The starting design is a 116-residue nanobody that lies against the strands of bacterial 50S ribosomal protein L7/L12 and an adjoining loop. Every structure and binding outcome described here comes from a prediction model, and none has been measured in an experiment.

Target sequence: MAVAAVPGAGGGAAAGAAAAEEKTEFDVILGAAGEKKIQVIKVVRELTGLGLKEAKDLVDGAPKPVKERVTKAEADDMKKKLEEQGATVSIK

Starting nanobody: QLQLVESGGGLVQAGGSLRLSCTASGSTAVMGWFRQGPGKEREFVAYIDVDDGTTYYADSVKGRFTISRDNAKNTLYLQMNSLKSEDTAVYYCAALSRRYGWETVWGKGTRVTVSS

Predicted complex (target, then binder):
């Protein structure tokens, strides 16, 4: 009981908090569209809800952000979908 | 404010080599090289993810050009080998970072002329 009276501050909360709080929001950057630009545009539309013109402009202008402030799981899923069509993706 | 300064351009004979440099004034997350030839739109050349080192190249330069980065010097390189007259262009360094809202920051460019 001479040890800290705050159980959550001991090891688990601090260690878990550091690991869990290291980064919680991610930005998905389309680096390059690759060989299947039309398919990448379709995926960008699905991921962002952008219209065709806006999605085409995004892809033509890569590197550009596709989506910002998403969870790790969301970022990984978006990266996977874009890479399946041959794009290069960076998660920041 | 992020600034990018390119150097290393010049006149070179076909088959020759040049190395371009781009020094950034602040942190970057993604960097790349673009070029604009006479009467053409600016086109992608090469890309690097600053953190994990992943690279990607336009098909027209694969096997001839190498993008790399010296993190200690905050400097991006483009080694251009086996140069062709079609490589004649103004080469631009580009960078993105969250600090600048993911808007592309462009250098002023460095001219490369490949003579036959």
């Amino acid at each position: 009981m001479a040890v800290a009276a705050v159980p959550g501050a001991g090891g688990g909360a601090a260690a878990g908090a550091a690991a869990a709080e290291e980064k919680t929001e991610f930005d998905v950057i389309l680096g390059a569209a690759g060989e299947k630009k039309i398919q990448v545009i379709k995926v960008v539309r699905e991921l962002t809800g952008l219209g065709l013109k806006e999605a085409k402009d995004l892809v033509d202008g890569a590197p550009k952000p596709v989506k910002e402030r998403v969870t790790k799981a969301e970022a990984d899923d978006m990266k996977k979908k874009l890479e399946e069509q041959g794009a290069t993706v960076s998660i920041k | 404010q992020l600034q990018l300064v390119e150097s290393g351009g010049g006149l070179v004979q076909a088959g020759g080599s040049l190395r371009l440099s781009c020094t950034a004034s602040g942190s970057t997350a993604v960097m790349g090289w673009f070029r604009q030839g006479p009467g053409k739109e600016r086109e992608f050349v090469a890309y690097i993810d600053v953190d994990d080192g992943t690279t990607y190249y336009a098909d027209s330069v694969k096997g001839r050009f190498t993008i790399s980065r010296d993190n200690a010097k905050n400097t991006l390189y483009l080694q251009m080998n086996s140069l062709k007259s079609e490589d004649t262009a103004v080469y631009y360094c580009a960078a993105l970072s969250r600090r600048y809202g993911w808007e592309t920051v462009w250098g002023k460019g460095t001219r490369v002329t490949v003579s036959s």

Numbering is sequential along each chain and follows no antibody scheme. The binder's D49 and D51 form salt bridges with target K92, while its Y47 and D49 hydrogen-bond to target S90. In the third binding loop, CDR3, R98 pairs with target D27, and W102 lies across target D27, I29, P65, E68 and K92. The binder's F34 and L96 rest against target P63. Each variant is made from the current lead, the best design so far, and compared with it.

The first variant changes V to L at position 30, D to L at 49 and T to H at 54. V30 only grazes target P63, S90 and K92, D49 bonds to the last two, and T54 has no lasting contact. The modelled interface deteriorates sharply, and the binder can no longer be placed reliably. Losing the polar bonds of D49 is a plausible cause, though the mutations cannot be separated.

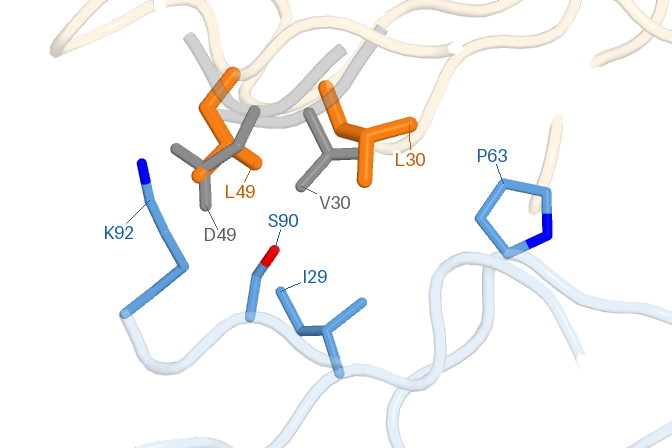
V to L at 30 and D to L at 49, with old side chains gray, new ones orange, and target I29, P63, S90 and K92 blue. Only one of the repeated predictions is pictured each time, with dashes for its possible hydrogen bonds; the text goes by what most predictions agree on, which may be fewer bonds.

Next come V to E at position 30, Y to M at 47 and D to T at 51. V30 makes only glancing contact, Y47 touches target G31, T88 and S90, and D51 pairs with target K92. This variant is inferior by the score. E30 bonds to target S90 and M47 meets target G31 and P63, but the hydrogen bonds from positions 47 and 49 and the salt bridge from 51 are gone, which may outweigh those gains.

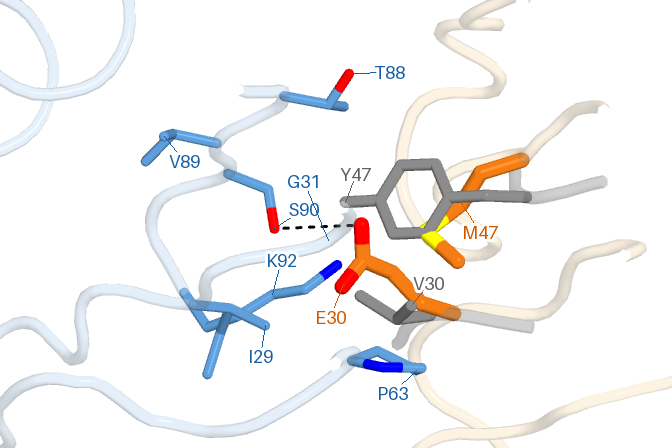
Y to M at 47 and V to E at 30, near target G31, P63, S90 and K92.

L to Q at position 96 puts an amide in place of a CDR3 leucine that leans on target P63 and K64. The mutation is predicted to weaken binding. Glutamine keeps touching P63 and bonds to its backbone but loses K64, suggesting that nonpolar packing is worth more here than an added hydrogen bond.

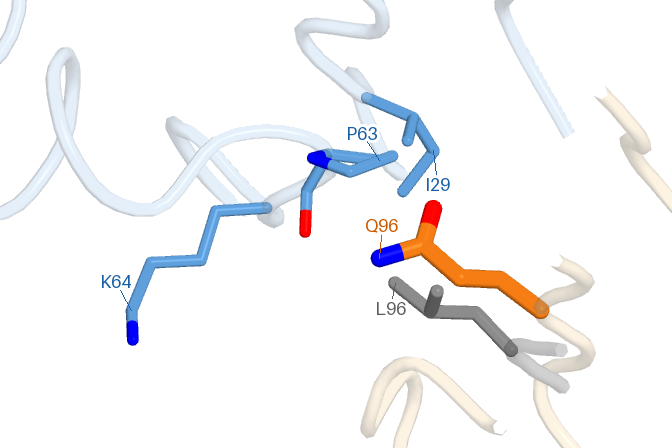
L to Q at 96, beside target I29, P63 and K64.

G to S at position 101 alters a CDR3 residue with no stable target contact. The modelled interface improves, and this variant becomes the current lead. Serine makes no stable contact either. Elsewhere, binder L96 gains target I29, A29 stops packing against target K92, and R98 loses both its salt bridge to target D27 and its closeness to the like-charged target K23. Serine may restrict the loop's flexibility, but the contacts do not settle the cause.

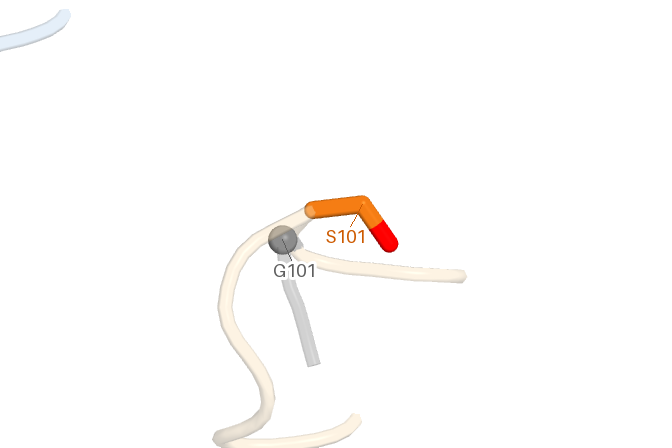
G to S at 101, with no target residue near enough to draw.

A to V at position 94 enlarges a side chain at the base of CDR3 that touches target P63. Predicted binding is essentially unchanged, and the mutation is not kept. Valine meets the same proline, apparently gaining little from its extra bulk.

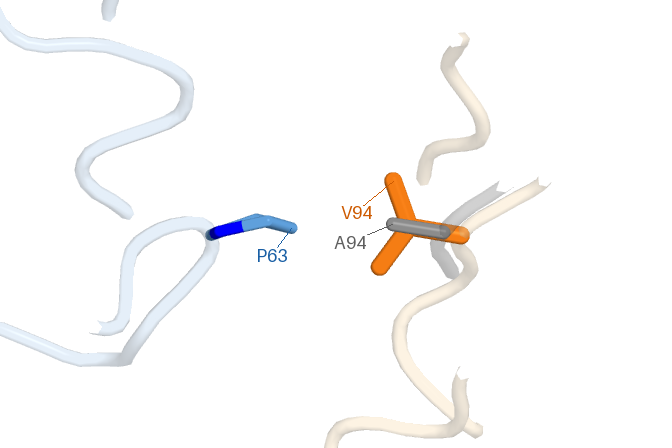
A to V at 94, next to target P63.

The following variant combines A to D at position 29, V to F at 30 and A to V at 94. In CDR1, A29 makes a backbone hydrogen bond to target K92 and V30 skims the surface, while A94 touches target P63. The combination is predicted to strengthen binding, and all three mutations pass into the current lead. D29 and V94 keep the earlier contacts, and F30 settles against target I29, G31 and P63. Binder Y47 gains a bond to the backbone of target V89 and R98 regains its salt bridge, although D49 lets go of target S90. A phenyl ring suits that nonpolar patch, but the gain cannot be assigned to one mutation.

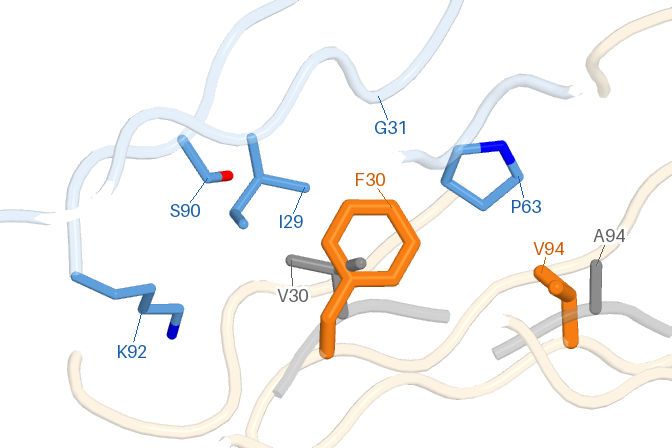
V to F at 30 and A to V at 94, with target I29, G31, P63, S90 and K92.

E to K at position 103 reverses the charge of a CDR3 residue that has no regular partner on the target. By the score the two designs are about level, so E103 stays. Lysine finds no partner either, which probably explains the indifference.

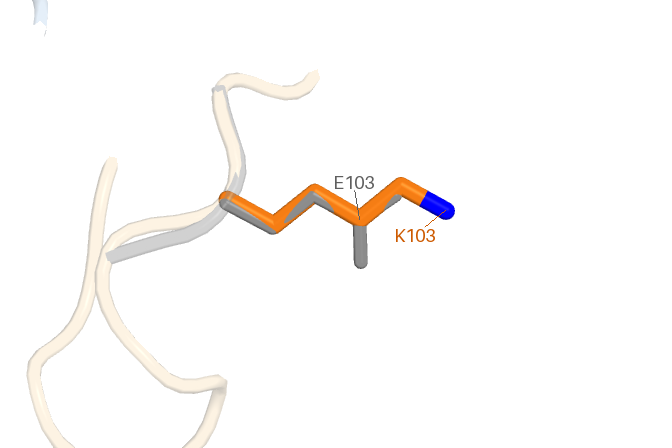
E to K at 103, with no target residue within drawing range.

R to S at position 99 shortens another CDR3 side chain without a persistent target contact. The modelled interface deteriorates. Serine also stays clear of the target, yet the binder shifts: D29 loses its backbone bond to target K92, F34 leaves target P63, and F30 trades target G31 for S90 and K92. Arginine may therefore support the binding geometry indirectly.

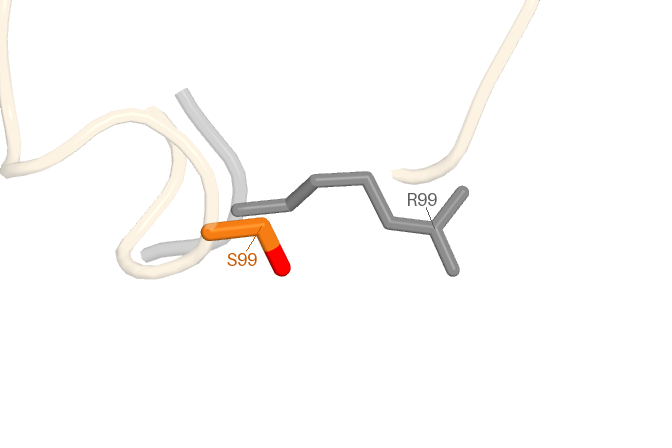
R to S at 99, with no target residue close enough to appear.

D to Y at position 49, R to Y at 98 and W to N at 102 are made together. D49 and R98 form salt bridges with target K92 and D27 respectively, and W102 covers the surface around target I29 and P65. The variant is far inferior by the score. No dependable binding arrangement emerges, plausibly because charge pairing and broad packing are removed at once.

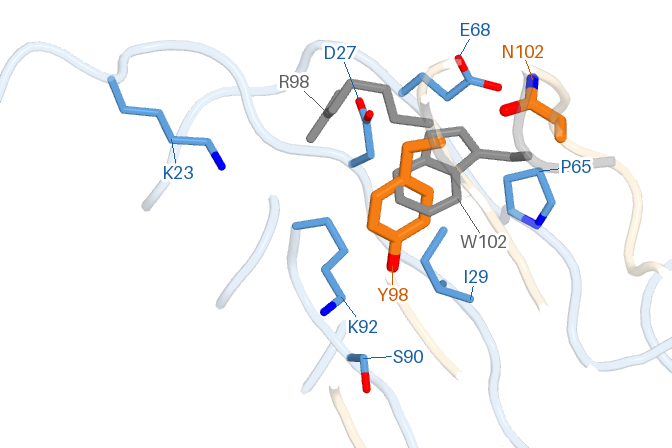
W to N at 102 and R to Y at 98, laid onto the earlier design's pose near target D27, I29, P65 and K92.

Another variant changes F to I at position 30, D to T at 51 and V to A at 94. F30 covers target I29, G31 and P63, D51 pairs with target K92, and V94 touches target P63. These mutations are predicted to weaken binding greatly. I30 misses G31, T51 offers K92 a hydrogen bond in place of the salt bridge, and A94 has no steady contact. The bond to target S90 also passes from binder Y47 to D49. Small losses may add up, though they do not clearly explain so large a drop.

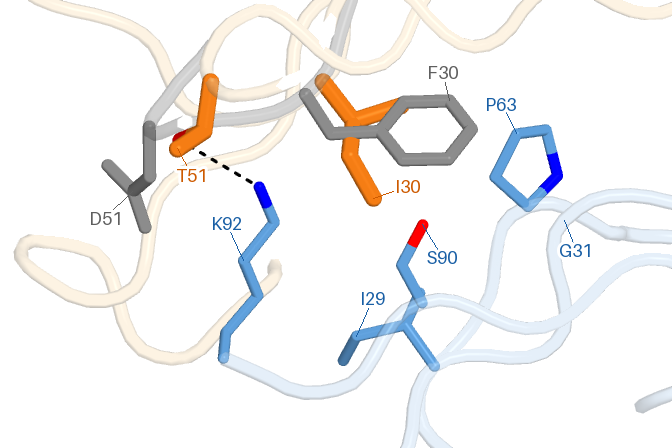
F to I at 30 and D to T at 51, with target I29, G31, P63, S90 and K92.

Y to S at position 47, just before CDR2, replaces a residue that lies on target G31 and T88 and bonds to target S90 and the V89 backbone. The result is inferior by the score. The binder shifts, leaving S47 against target P63, while D29 loses its backbone bond and F34 slides from target P63 to G61. Serine is probably too short to reach the strand that tyrosine held.

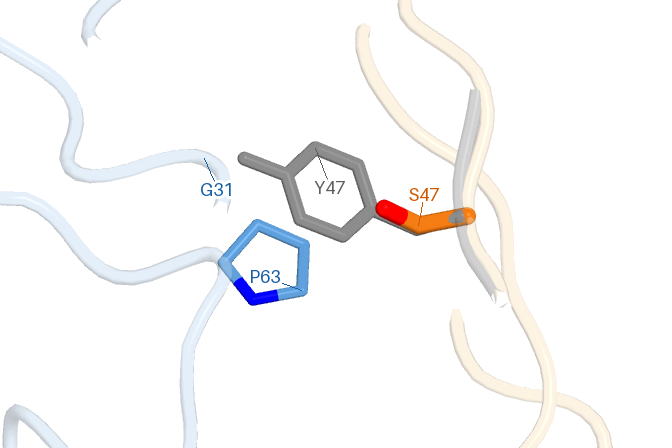
Y to S at 47, with the old binder laid onto the new pose beside target G31 and P63.

The next set is F to Y at position 30, D to T at 49 and W to Y at 102. F30 sits on the nonpolar patch, D49 pairs with target K92, and W102 bonds to target D27 amid its broad packing. The modelled interface deteriorates severely, leaving no trustworthy placement for the binder. Keeping aromatic rings at 30 and 102 is evidently not enough in this combination, though the responsible mutation is unknown.

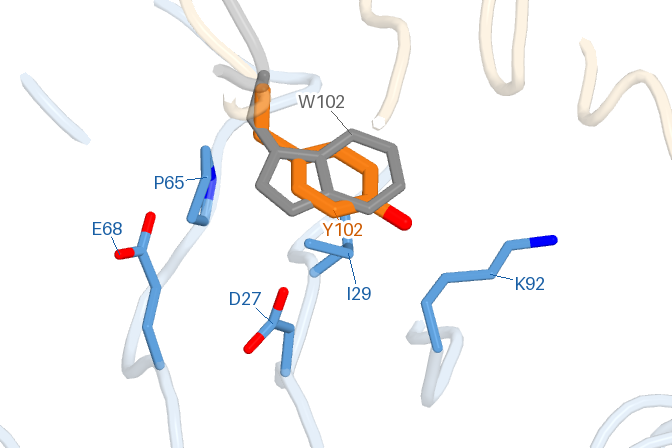
W to Y at 102, among target D27, I29, P65, E68 and K92.

Y to H at position 47 exchanges the ring that contacts target G31, T88, V89 and S90 for a smaller one. This variant is superior by the score and becomes the current lead. Histidine retains the packing against G31 and T88 and hydrogen-bonds to T88. Target S90 now meets binder F30 and bonds to D49 again. A compact polar ring seems to preserve the reach that serine lacked while leaving room for its neighbours.

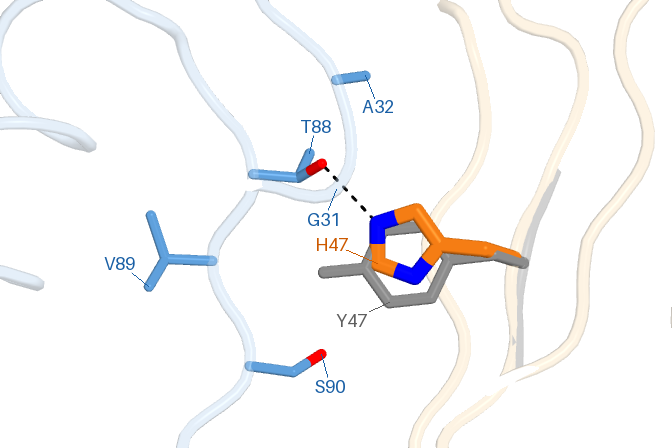
Y to H at 47, alongside target G31, A32, T88, V89 and S90.

F to Q at position 30 places a polar side chain where the ring touches target I29, G31, P63 and S90. A large weakening of binding is predicted. Glutamine gives up that packing and bonds to S90, while binder D49 loses its own bond there. The amide probably suits the nonpolar patch poorly and may compete with D49.

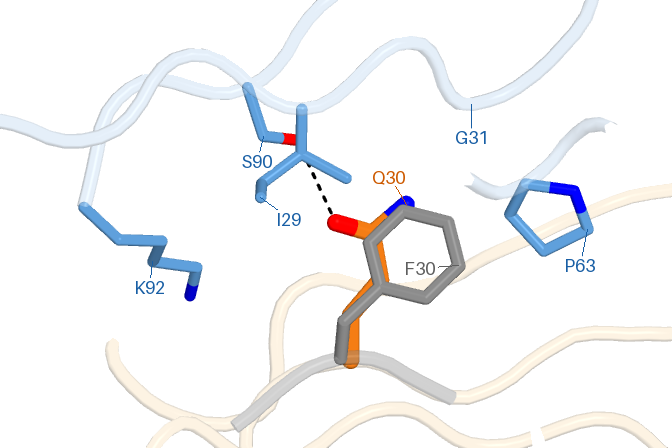
F to Q at 30, facing target I29, G31, P63, S90 and K92.

W to E at position 102 substitutes an acid for the indole that bonds to target D27 and spans target I29, P65, E68 and K92. The modelled interface deteriorates. Glutamate keeps none of these interactions and sits near the like-charged E68, while target K92 switches its salt bridge from binder D49 to D29. Lost packing and charge repulsion are both likely contributors.

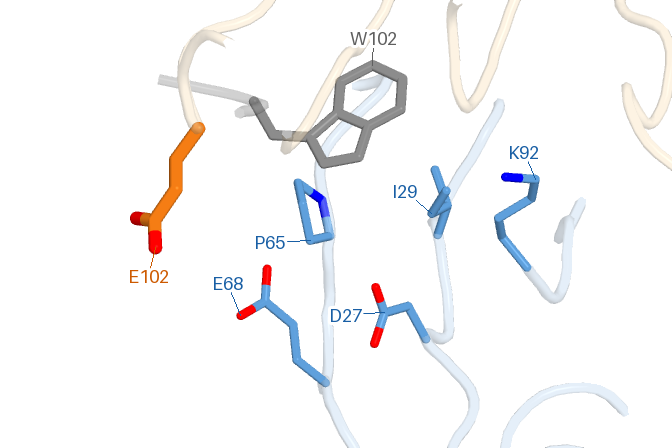
W to E at 102, with target D27, I29, P65, E68 and K92.

D to E at position 51 lengthens a CDR2 acid that pairs with target K92. The score hardly moves, and D51 is retained. Glutamate makes no lasting contact, so this salt bridge appears dispensable, perhaps because binder D49 also pairs with the lysine.

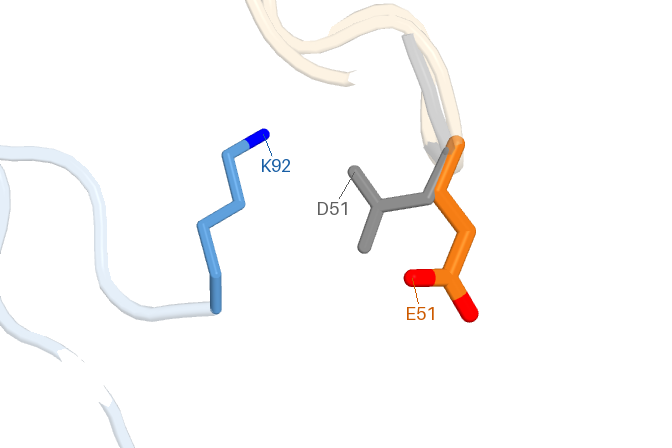
D to E at 51, near target K92.

F to S at position 30 sets a small hydroxyl side chain where phenylalanine meets target I29, G31, P63 and S90. By the score, the variant is much inferior. Serine only brushes target S90 and K92, and binder H47 loses its hold on target G31 and T88. A polar residue here seems to unsettle the neighbouring contacts as well.

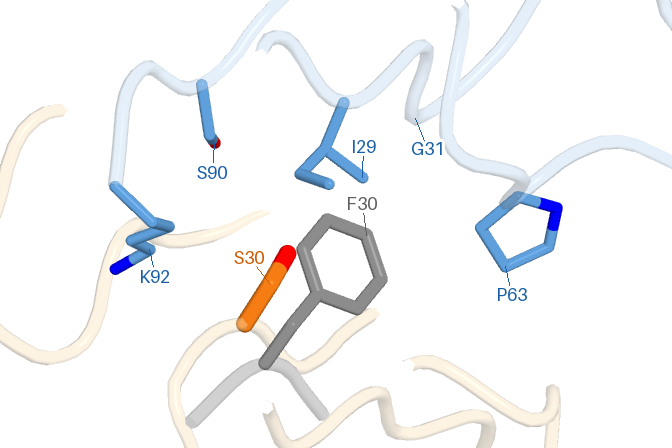
F to S at 30, beside target I29, G31, P63, S90 and K92.

F to V at position 30 restores the original residue in place of the ring on target I29, G31, P63 and S90. Predicted binding stays about the same, and the current lead keeps F30. Valine rests against target K92, as binder D49 now does too. Set beside glutamine and serine, this suggests that nonpolar character matters more than the ring, and that phenylalanine alone may not explain the earlier gain from three mutations.

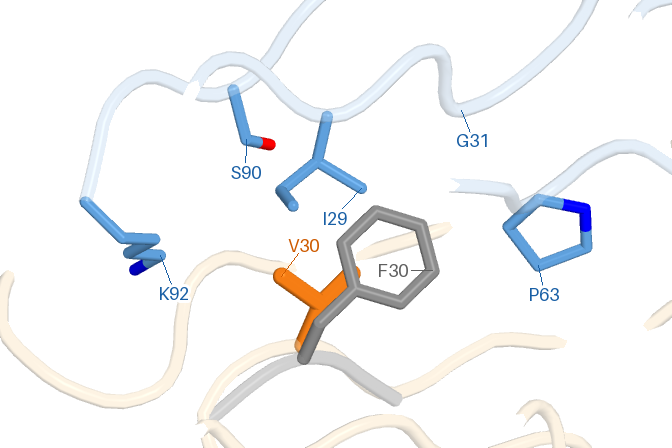
F to V at 30, with target I29, G31, P63, S90 and K92.

The best design overall carries A to D at position 29, V to F at 30, Y to H at 47, A to V at 94 and G to S at 101. It is far superior to the starting design by the score, and its interface is predicted with confidence.

Final nanobody: QLQLVESGGGLVQAGGSLRLSCTASGSTDFMGWFRQGPGKEREFVAHIDVDDGTTYYADSVKGRFTISRDNAKNTLYLQMNSLKSEDTAVYYCVALSRRYSWETVWGKGTRVTVSS

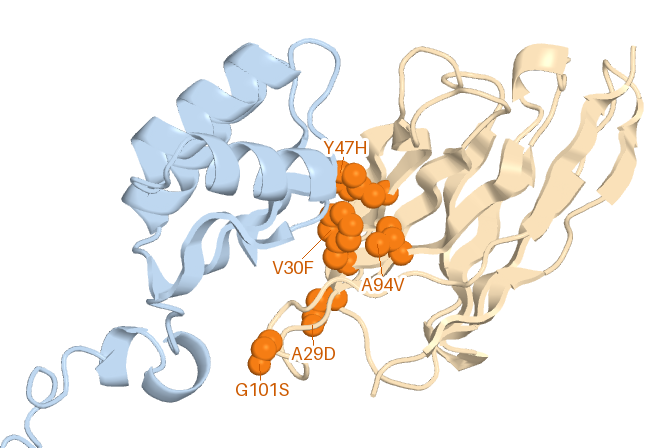
The whole final complex, with the target pale blue, the binder pale orange and the side chains that differ from the start as orange spheres.

Against this target, the predictions favor a binder that covers the nonpolar surface around target I29, G31 and P63 and supplies polar partners for target D27, T88, S90 and K92. Binder position 30 does best with phenylalanine or valine and poorly with glutamine or serine. Leucine, isoleucine, tyrosine and glutamate appear there only in unfavorable combinations, so their own effects are unknown. Position 47 favors a ring that can both pack and hydrogen-bond, with histidine ahead of tyrosine and serine behind both. Leucine is preferred to glutamine at 96, where it joins binder F34, V94, T104 and W106 around target P63.

The predictions also favor keeping the broad tryptophan at binder position 102 and avoiding an acid there, next to target E68. An aspartate at 49 for target S90 and K92 and an arginine at 98 for target D27 are reasonable to retain, although neither is tested alone. Binder position 51 tolerates glutamate, and 103 tolerates lysine. Residues without direct contacts still deserve care, since the modelled interface prefers serine to glycine at 101 and arginine to serine at 99.